Designing a nanobody against a colicin D immunity protein domain

The target, a bacterial colicin D immunity protein domain-containing protein: MTKREQLYYLLEAFKRGEYDIPTFCEAYQDVFYPDIPYDELTHSELAVFDALGEVVARFSPHEDDFKACPGFYRTAKEIEAAIQKASSDLSKQS

The starting binder, a 114-residue nanobody: QVQLQESGGGLVQAGGSLRLSCAASGSSIGDDNDGWYRQAPGKQREFVAISYDGEAYYAGSVKGRFTISRDNAKNTVYLQMNSLEPEDTAVYYCNVIIGRRQYWGQGTQVTVSA

Predicted complex (target, then binder):
Amino acid sequence: MTKREQLYYLLEAFKRGEYDIPTFCEAYQDVFYPDIPYDELTHSELAVFDALGEVVARFSPHEDDFKACPGFYRTAKEIEAAIQKASSDLSKQS
Amino acid sequence: QVQLQESGGGLVQAGGSLRLSCAASGSSIGDDNDGWYRQAPGKQREFVAISYDGEAYYAGSVKGRFTISRDNAKNTVYLQMNSLEPEDTAVYYCNVIIGRRQYWGQGTQVTVSA
């Protein structure tokens, strides 16, 4: 599978309930980084996947993280919302 | 390939000081996404410190005693630990985000004896 195919697969598999948030975040980082697939994606697709990557990189399931620095860490609900936004943005580009 | 190498742990008496180092290789540590965490045997991991957006944030239990810093020329993150207490005994882990991917050090043991 190409990286583009893997990225779209991850979004759909999450939507189907096949991944929990921590597992999605780990898989996403493994596919998109560090070797970003510039030659497989449009500029618009790259912008969407990079924006999702920023949110994914800050995910924490630990409450003490949020107590100490609420502006940095992202909750599971925020990751879920970012995935939904990414899927919506990508469907608008087709 | 990015690797983080932690050092500076060891055995110290209560009231003592240690400086932990976390040296990155394979890439620059980038902008201000440095963190330190710890885990004592049989406990859940704890937040210790993060440097984010030019500000430093600390767990209440270490505030005023610990200081996070970095040296960009040496590609290294530091944790200065003063006034150490036995309750600070743990394995300490550094974390950085480079290219939107998290990297973790292997951990360094800090033991504070009464």
């Amino acid at each position: 599978m190409t990286k583009r195919e893997q990225l779209y697969y991850l979004l759909e598999a999450f939507k189907r309930g096949e991944y929990d948030i921590p597992t999605f975040c780990e898989a996403y980082q493994d596919v998109f980084y560090p070797d970003i697939p510039y030659d497989e994606l449009t500029h618009s697709e790259l912008a969407v996947f990079d924006a999702l990557g920023e949110v994914v990189a800050r995910f924490s399931p630990h409450e003490d993280d949020f107590k100490a620095c609420p502006g940095f860490y992202r909750t599971a609900k925020e990751i879920e919302a970012a995935i939904q936004k990414a899927s919506s943005d990508l469907s608008k580009q087709s | 390939q990015v690797q983080l190498q932690e050092s500076g742990g060891g055995l110290v008496q209560a009231g003592g000081s240690l400086r932990l180092s976390c040296a990155a290789s394979g890439s620059s540590i980038g902008d201000d996404n440095d963190g330190w965490y710890r885990q004592a045997p049989g406990k859940q991991r704890e937040f210790v410190a993060i440097s984010y957006d030019g500000e430093a944030y600390y767990a209440g239990s270490v505030k005023g005693r610990f200081t996070i810093s970095r040296d960009n020329a040496k590609n290294t993150v530091y944790l200065q630990m003063n006034s150490l207490e036995p309750e600070d005994t743990a394995v300490y882990y550094c974390n950085v985000i480079i290219g939107r991917r998290q990297y973790w050090g292997q951990g360094t043991q800090v033991t504070v004896s009464a």

The site combines target helix residues, including Q29, D30, D50, G53, E54, A57, D64, D65 and A68, with loop residues such as Y33, H62, C69, F72 and Y73. It offers acidic patches alongside aromatic surfaces. Numbering is sequential along each chain and follows no antibody scheme. All structures and outcomes here are computed, and none has been tested experimentally. Each mutant is built from, and compared with, the best design so far.

In the binder's CDR3, R101 forms a salt bridge with target D30 and rests against target Y33. What does R101D do?

Prediction: The mutant is strongly disfavored by the calculation, and no reliable binding pose emerges. Aspartate puts a negative charge where a positive one paired with D30, so repulsion probably replaces attraction.

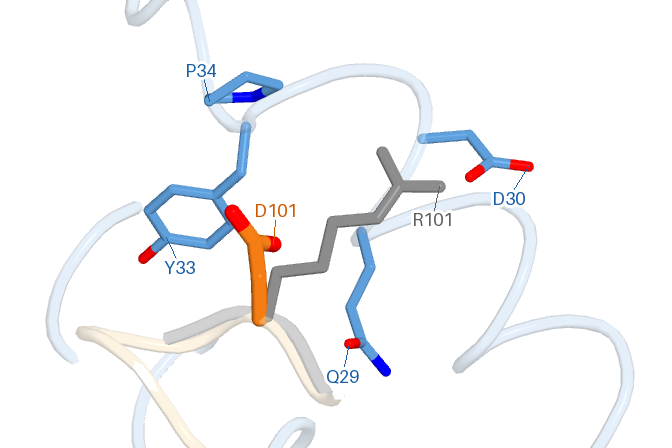
R101D overlaid on the earlier pose near target D30 and Y33, with the old side chain gray, the new one orange and target residues blue. Throughout, dashed lines are the polar contacts of just the one model drawn; the discussion ignores those that don't recur across predictions.

Binder Y52, in CDR2, lies against target G71 and F72. How does Y52I fare?

Prediction: The calculation strongly disfavors it and cannot place the binder with confidence. Isoleucine is hydrophobic but shorter and branched, which suggests that nonpolar character alone is insufficient beside this target loop.

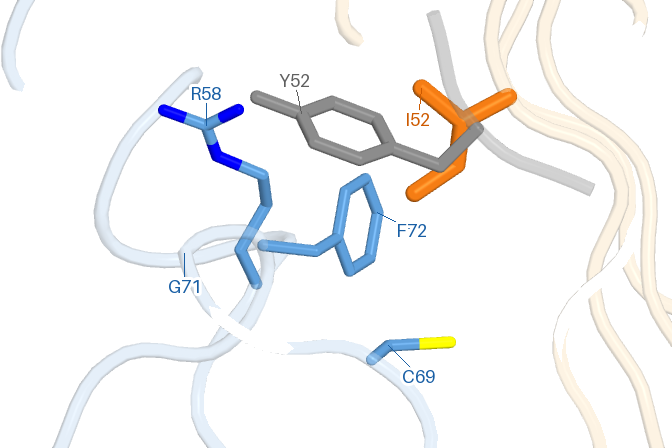
Y52I near target C69, G71 and F72.

Binder R100, in CDR3, touches target Y33, G53 and E54 and forms a salt bridge with target D50. What follows from R100N?

Prediction: This change is favored, and the mutant becomes the best design so far. N100 hydrogen bonds to target Y33 and still touches G53 and E54. The salt bridge is gone, as is a backbone hydrogen bond from binder Q102 to target Q29. A compact amide may suit this helix surface well enough to outweigh both losses.

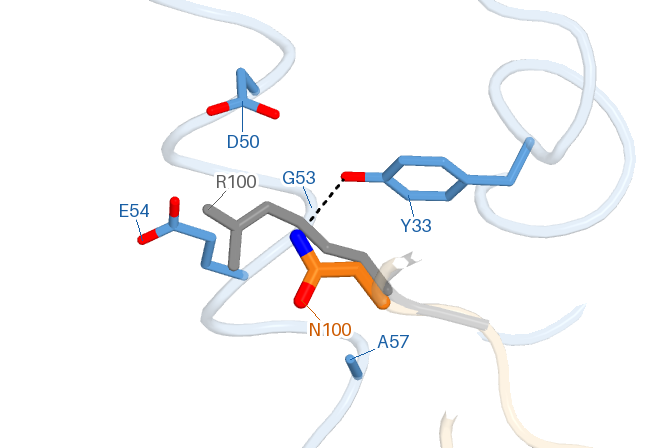
R100N near target Y33, D50, G53 and E54.

With R100N in place, consider binder N33, a CDR1 residue touching target F72. What is the effect of N33R?

Prediction: It is heavily disfavored, leaving the pose uncertain. Although the target has many acidic residues, the partner here is a phenyl ring, and a long, charged side chain may be hard to accommodate beside it.

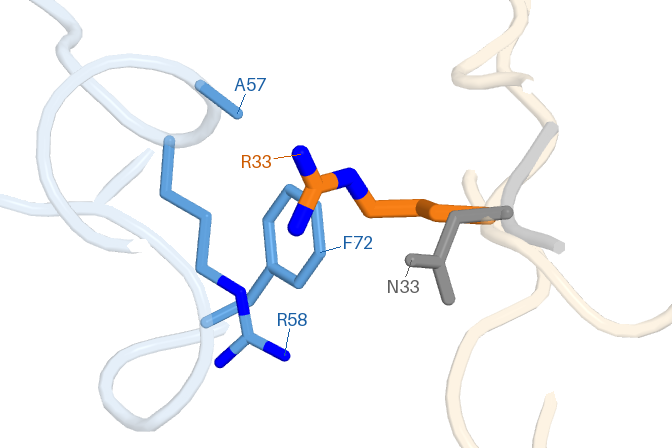
N33R overlaid on the earlier pose near target A57, R58 and F72.

Binder N100 hydrogen bonds to target Y33 and contacts G53 and E54. How does N100Y compare?

Prediction: The calculation strongly disfavors tyrosine and finds no dependable pose. Length alone is an unlikely cause, since arginine fitted here. More probably, the rigid ring cannot settle against the helix as a flexible or compact polar side chain can.

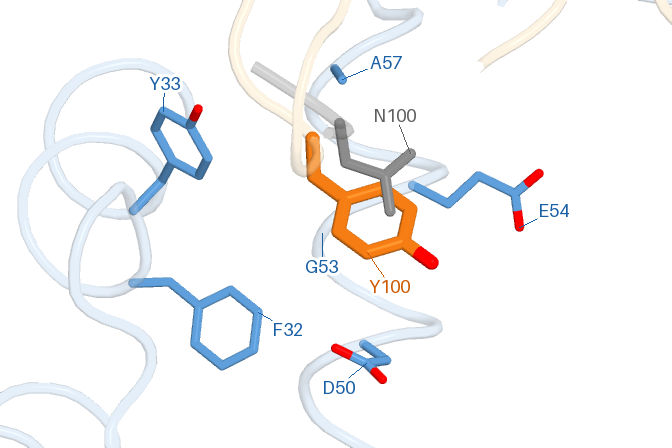
N100Y near target Y33, G53, E54 and A57.

Binder Y57, in CDR2, rests on target C69. What happens with Y57I?

Prediction: The mutant is disfavored by a wide margin, with no trustworthy complex. A branched aliphatic group may lack the reach and flat face that let tyrosine cover this part of the target loop.

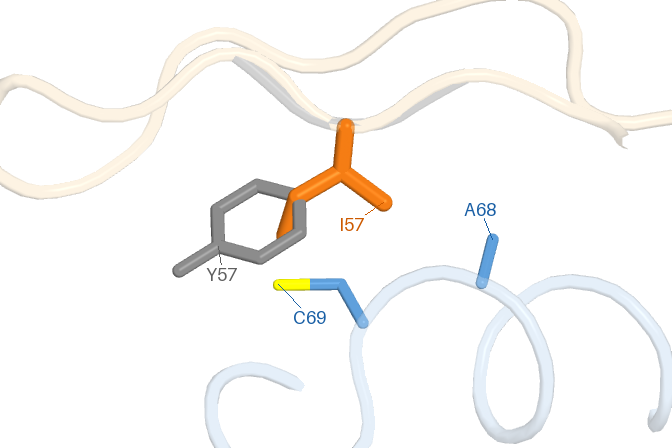
Y57I overlaid on the earlier pose near target A68 and C69.

Binder I97, in CDR3, sits against target A57 and F72. What does the calculation make of I97R?

Prediction: It strongly disfavors the change, and the binder's placement becomes unreliable. Both partners are nonpolar, so arginine probably disrupts a hydrophobic contact while bringing a charge that is costly to bury.

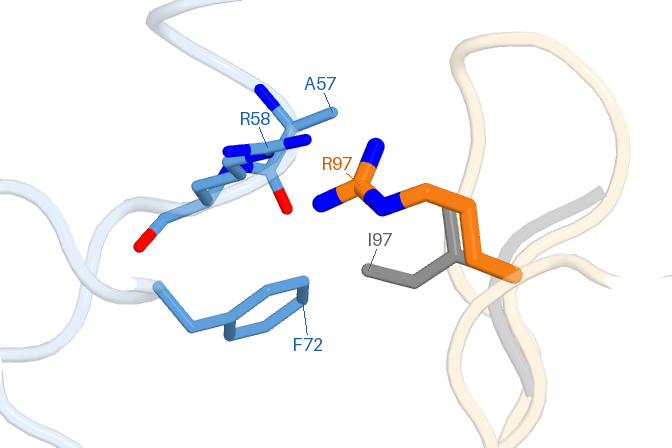
I97R overlaid on the earlier pose near target A57, R58 and F72.

In the best design so far, binder Y52 touches target C69 and F72. How does Y52F, which removes its hydroxyl, turn out?

Prediction: Even this small change is strongly disfavored and yields no convincing pose. The hydroxyl appears to matter, but it makes no identified hydrogen bond to the target, so the contacts do not explain the result.

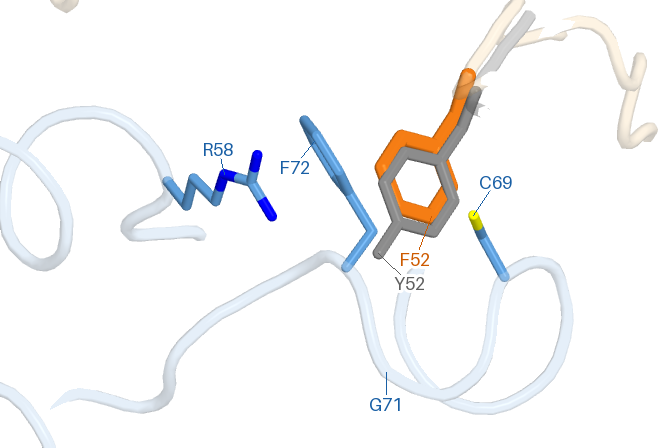
Y52F near target C69, G71 and F72.

Binder Y57 has target C69 as its contact. What comes of Y57R?

Prediction: Arginine is heavily disfavored by the calculation, which settles on no clear pose. It has the reach that isoleucine lacks, so length seems insufficient. The aromatic ring may be what suits C69.

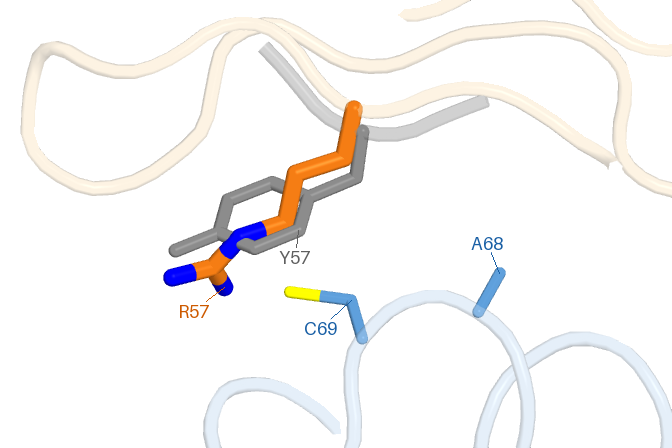
Y57R overlaid on the earlier pose near target A68 and C69.

Binder Y52 contacts target C69 and F72, while binder N100 hydrogen bonds to target Y33 and touches G53 and E54. What does Y52S/N100S do?

Prediction: The pair is strongly disfavored, and no reliable complex forms. Serine shortens both side chains, probably removing contact from two parts of the interface at once. Neither change is tested alone, so their shares are unknown.

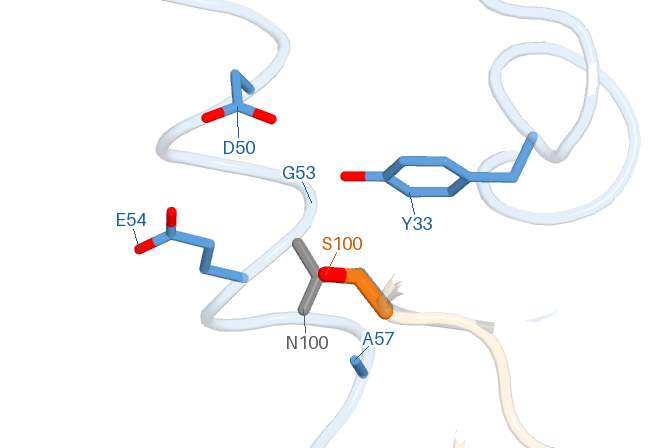
The N100S change of Y52S/N100S, overlaid on the earlier pose near target Y33, G53 and E54.

What if binder Y57, lying against target C69, undergoes the change Y57D?

Prediction: The calculation disfavors this greatly and leaves the pose unresolved. Aspartate is short and charged, a poor match for a cysteine contact. As with isoleucine and arginine, loss of the tyrosine ring is the likely problem.

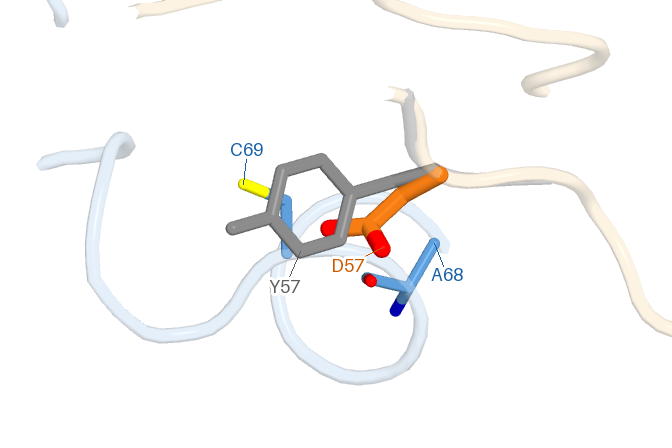
Y57D overlaid on the earlier pose near target A68 and C69.

Binder Y52 meets target C69 and F72. How is Y52H, which gives it a smaller, polar ring, received?

Prediction: Histidine is strongly disfavored, with no credible pose. Together with the phenylalanine result, this suggests that neither a ring nor a ring able to hydrogen bond is enough. Tyrosine's particular geometry may be needed.

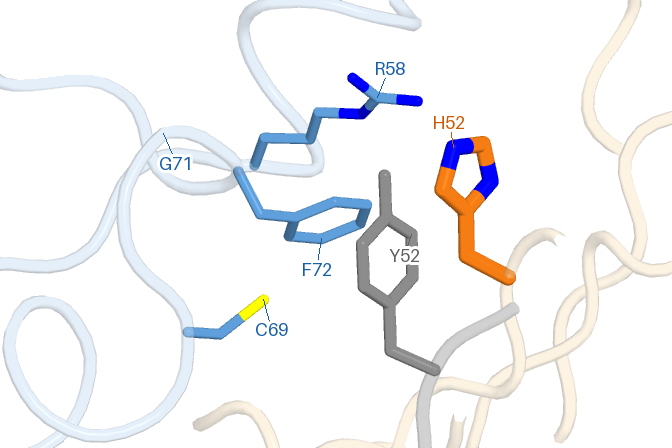
Y52H near target C69, G71 and F72.

At the same contact with target C69 and F72, what is the outcome of the binder change Y52K?

Prediction: Lysine is disfavored by a large margin, and the binder cannot be placed reliably. A flexible, charged chain probably cannot reproduce tyrosine's fit against these uncharged residues.

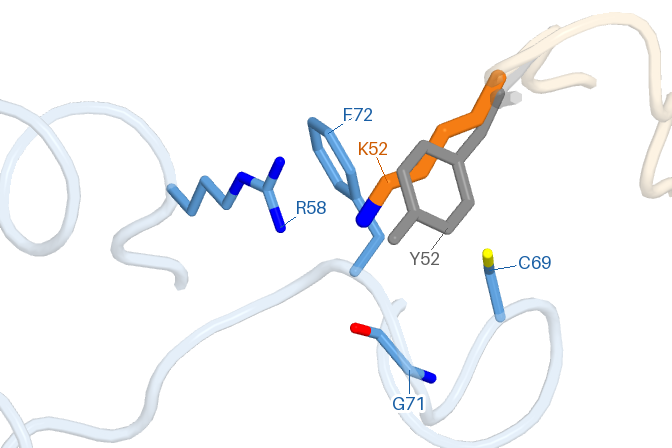
Y52K overlaid on the earlier pose near target C69, G71 and F72.

Binder R101 now touches target Y33 and P34 while forming its salt bridge with target D30. What does R101K do?

Prediction: The calculation favors it, making R100N/R101K the best design so far. K101 keeps the salt bridge and the Y33 contact, though it no longer touches P34. Set beside R101D, this points to a need for positive charge. The contacts do not show why lysine is preferred to arginine.

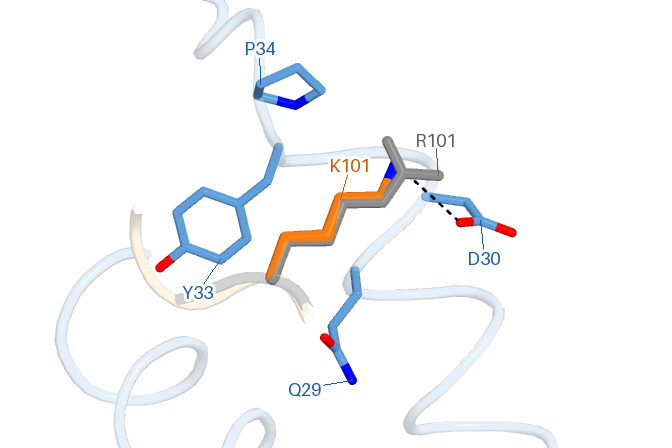
R101K near target D30, Y33 and P34.

Binder I50, in CDR2, lies against target C69 and F72. How does I50W fare?

Prediction: It is neither favored nor disfavored, and isoleucine stays. W50 touches the same two residues, and binder F47 gains a contact with target C69. The position seems to have room for a larger hydrophobic group without rewarding it.

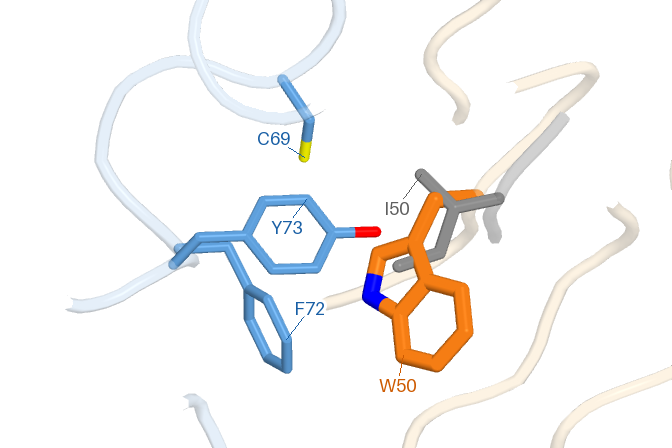
I50W near target C69, F72 and Y73.

Binder G99, in CDR3, only grazes target Y33. What is the effect of G99N?

Prediction: The calculation is essentially indifferent, so the change is not kept. N99 also makes only marginal contact with target Y33, and probably sits too far toward the edge of the interface to matter much.

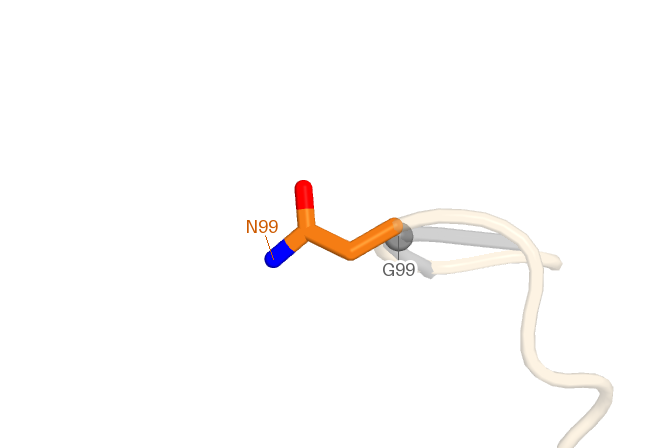
G99N, with no target residue close enough to be drawn.

Binder N100 hydrogen bonds to target Y33 and now contacts G53, E54 and A57. What follows from N100I?

Prediction: The mutant is strongly disfavored and has no dependable pose. Isoleucine is close to asparagine in size, but its side chain cannot hydrogen bond, and its branching may crowd the helix. Both residues accepted here, arginine and asparagine, have unbranched stems and polar ends.

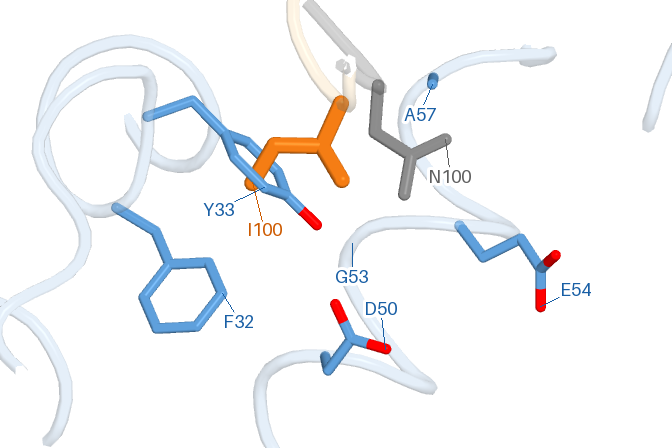
N100I overlaid on the earlier pose near target Y33, G53, E54 and A57.

Binder N33 touches target F72, and binder G99 just brushes target Y33. How does N33P/G99N compare?

Prediction: The pair is favored by the calculation and joins R100N/R101K in the best design so far. P33 still contacts F72, and N99 remains peripheral. Elsewhere, binder R45 gains a salt bridge with target D64, and binder N100 a backbone hydrogen bond to target Q29. Since G99N alone made no clear difference, proline is the likely source of the gain, though it may depend on N99. Its compact, nonpolar ring suits F72 and may stiffen CDR1.

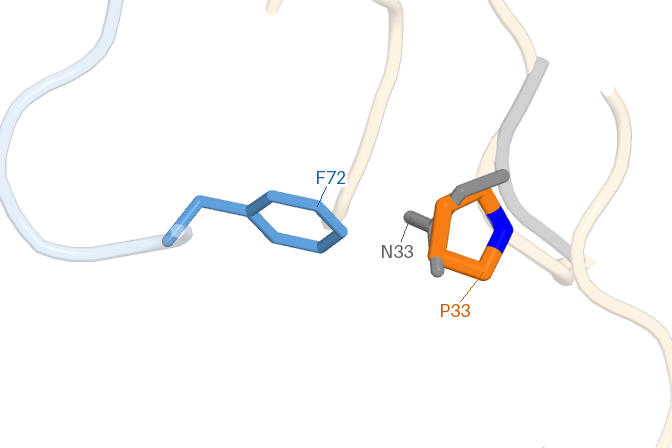
The N33P change of N33P/G99N, near target F72.

Binder Y57 rests on target C69, and binder Q102, in CDR3, hydrogen bonds to the backbone of target A57. What does Y57V/Q102K do?

Prediction: The calculation strongly disfavors the pair. V57 touches target A68 instead of C69, while K102 makes backbone-involving hydrogen bonds with target Q29 and F59. Binder D32 gains contact with target F72, and binder P33 with C69 and Y73. However, binder Y37 loses its hydrogen bond to target Y73, and binder R45 loses both its H62 contact and its D64 salt bridge. The binder seems to shift at the expense of these framework contacts. Earlier results at binder position 57 make valine a suspect, but neither change is isolated.

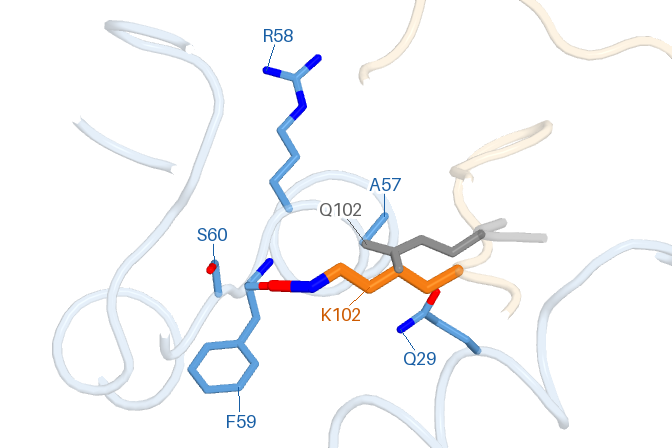
The Q102K change of Y57V/Q102K, near target Q29, A57 and F59.

The best design overall is N33P/G99N/R100N/R101K. The calculation strongly favors it over the start, although its predicted interface is only moderately confident.

Its sequence: QVQLQESGGGLVQAGGSLRLSCAASGSSIGDDPDGWYRQAPGKQREFVAISYDGEAYYAGSVKGRFTISRDNAKNTVYLQMNSLEPEDTAVYYCNVIINNKQYWGQGTQVTVSA

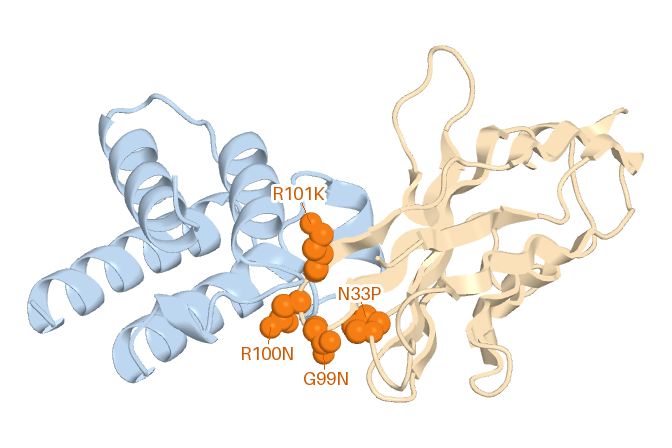
The whole final complex, with the target pale blue, the binder pale orange and the side chains that differ from the start as orange spheres.

The predictions favor a binder that surrounds target F72 and neighboring C69 with hydrophobic and aromatic side chains. Binder P33, I50, Y52 and I97 all meet F72, while I50 and Y57 meet C69. Tyrosine is preferred at binder positions 52 and 57 over every replacement tried, whereas position 50 accepts isoleucine or tryptophan.

In CDR3, they favor a compact amide at binder position 100, against target Y33, G53, E54 and A57, and a positive charge at 101, preferably lysine, for target D30. Binder Q102 bonds to the target A57 backbone, and position 99 appears tolerant. The framework, never changed directly, also carries the modelled interface: binder Y37 bonds to target Y73, R45 pairs with D64 and D65, and F47 lies across D64, D65, A68 and Y73.

The calculation argues against replacing either CDR2 tyrosine, putting arginine at binder position 33 or 97, using tyrosine or isoleucine at 100, or placing an acid at 101. Despite the target's many acidic residues, positive charge is favored only selectively, as it is opposite D30.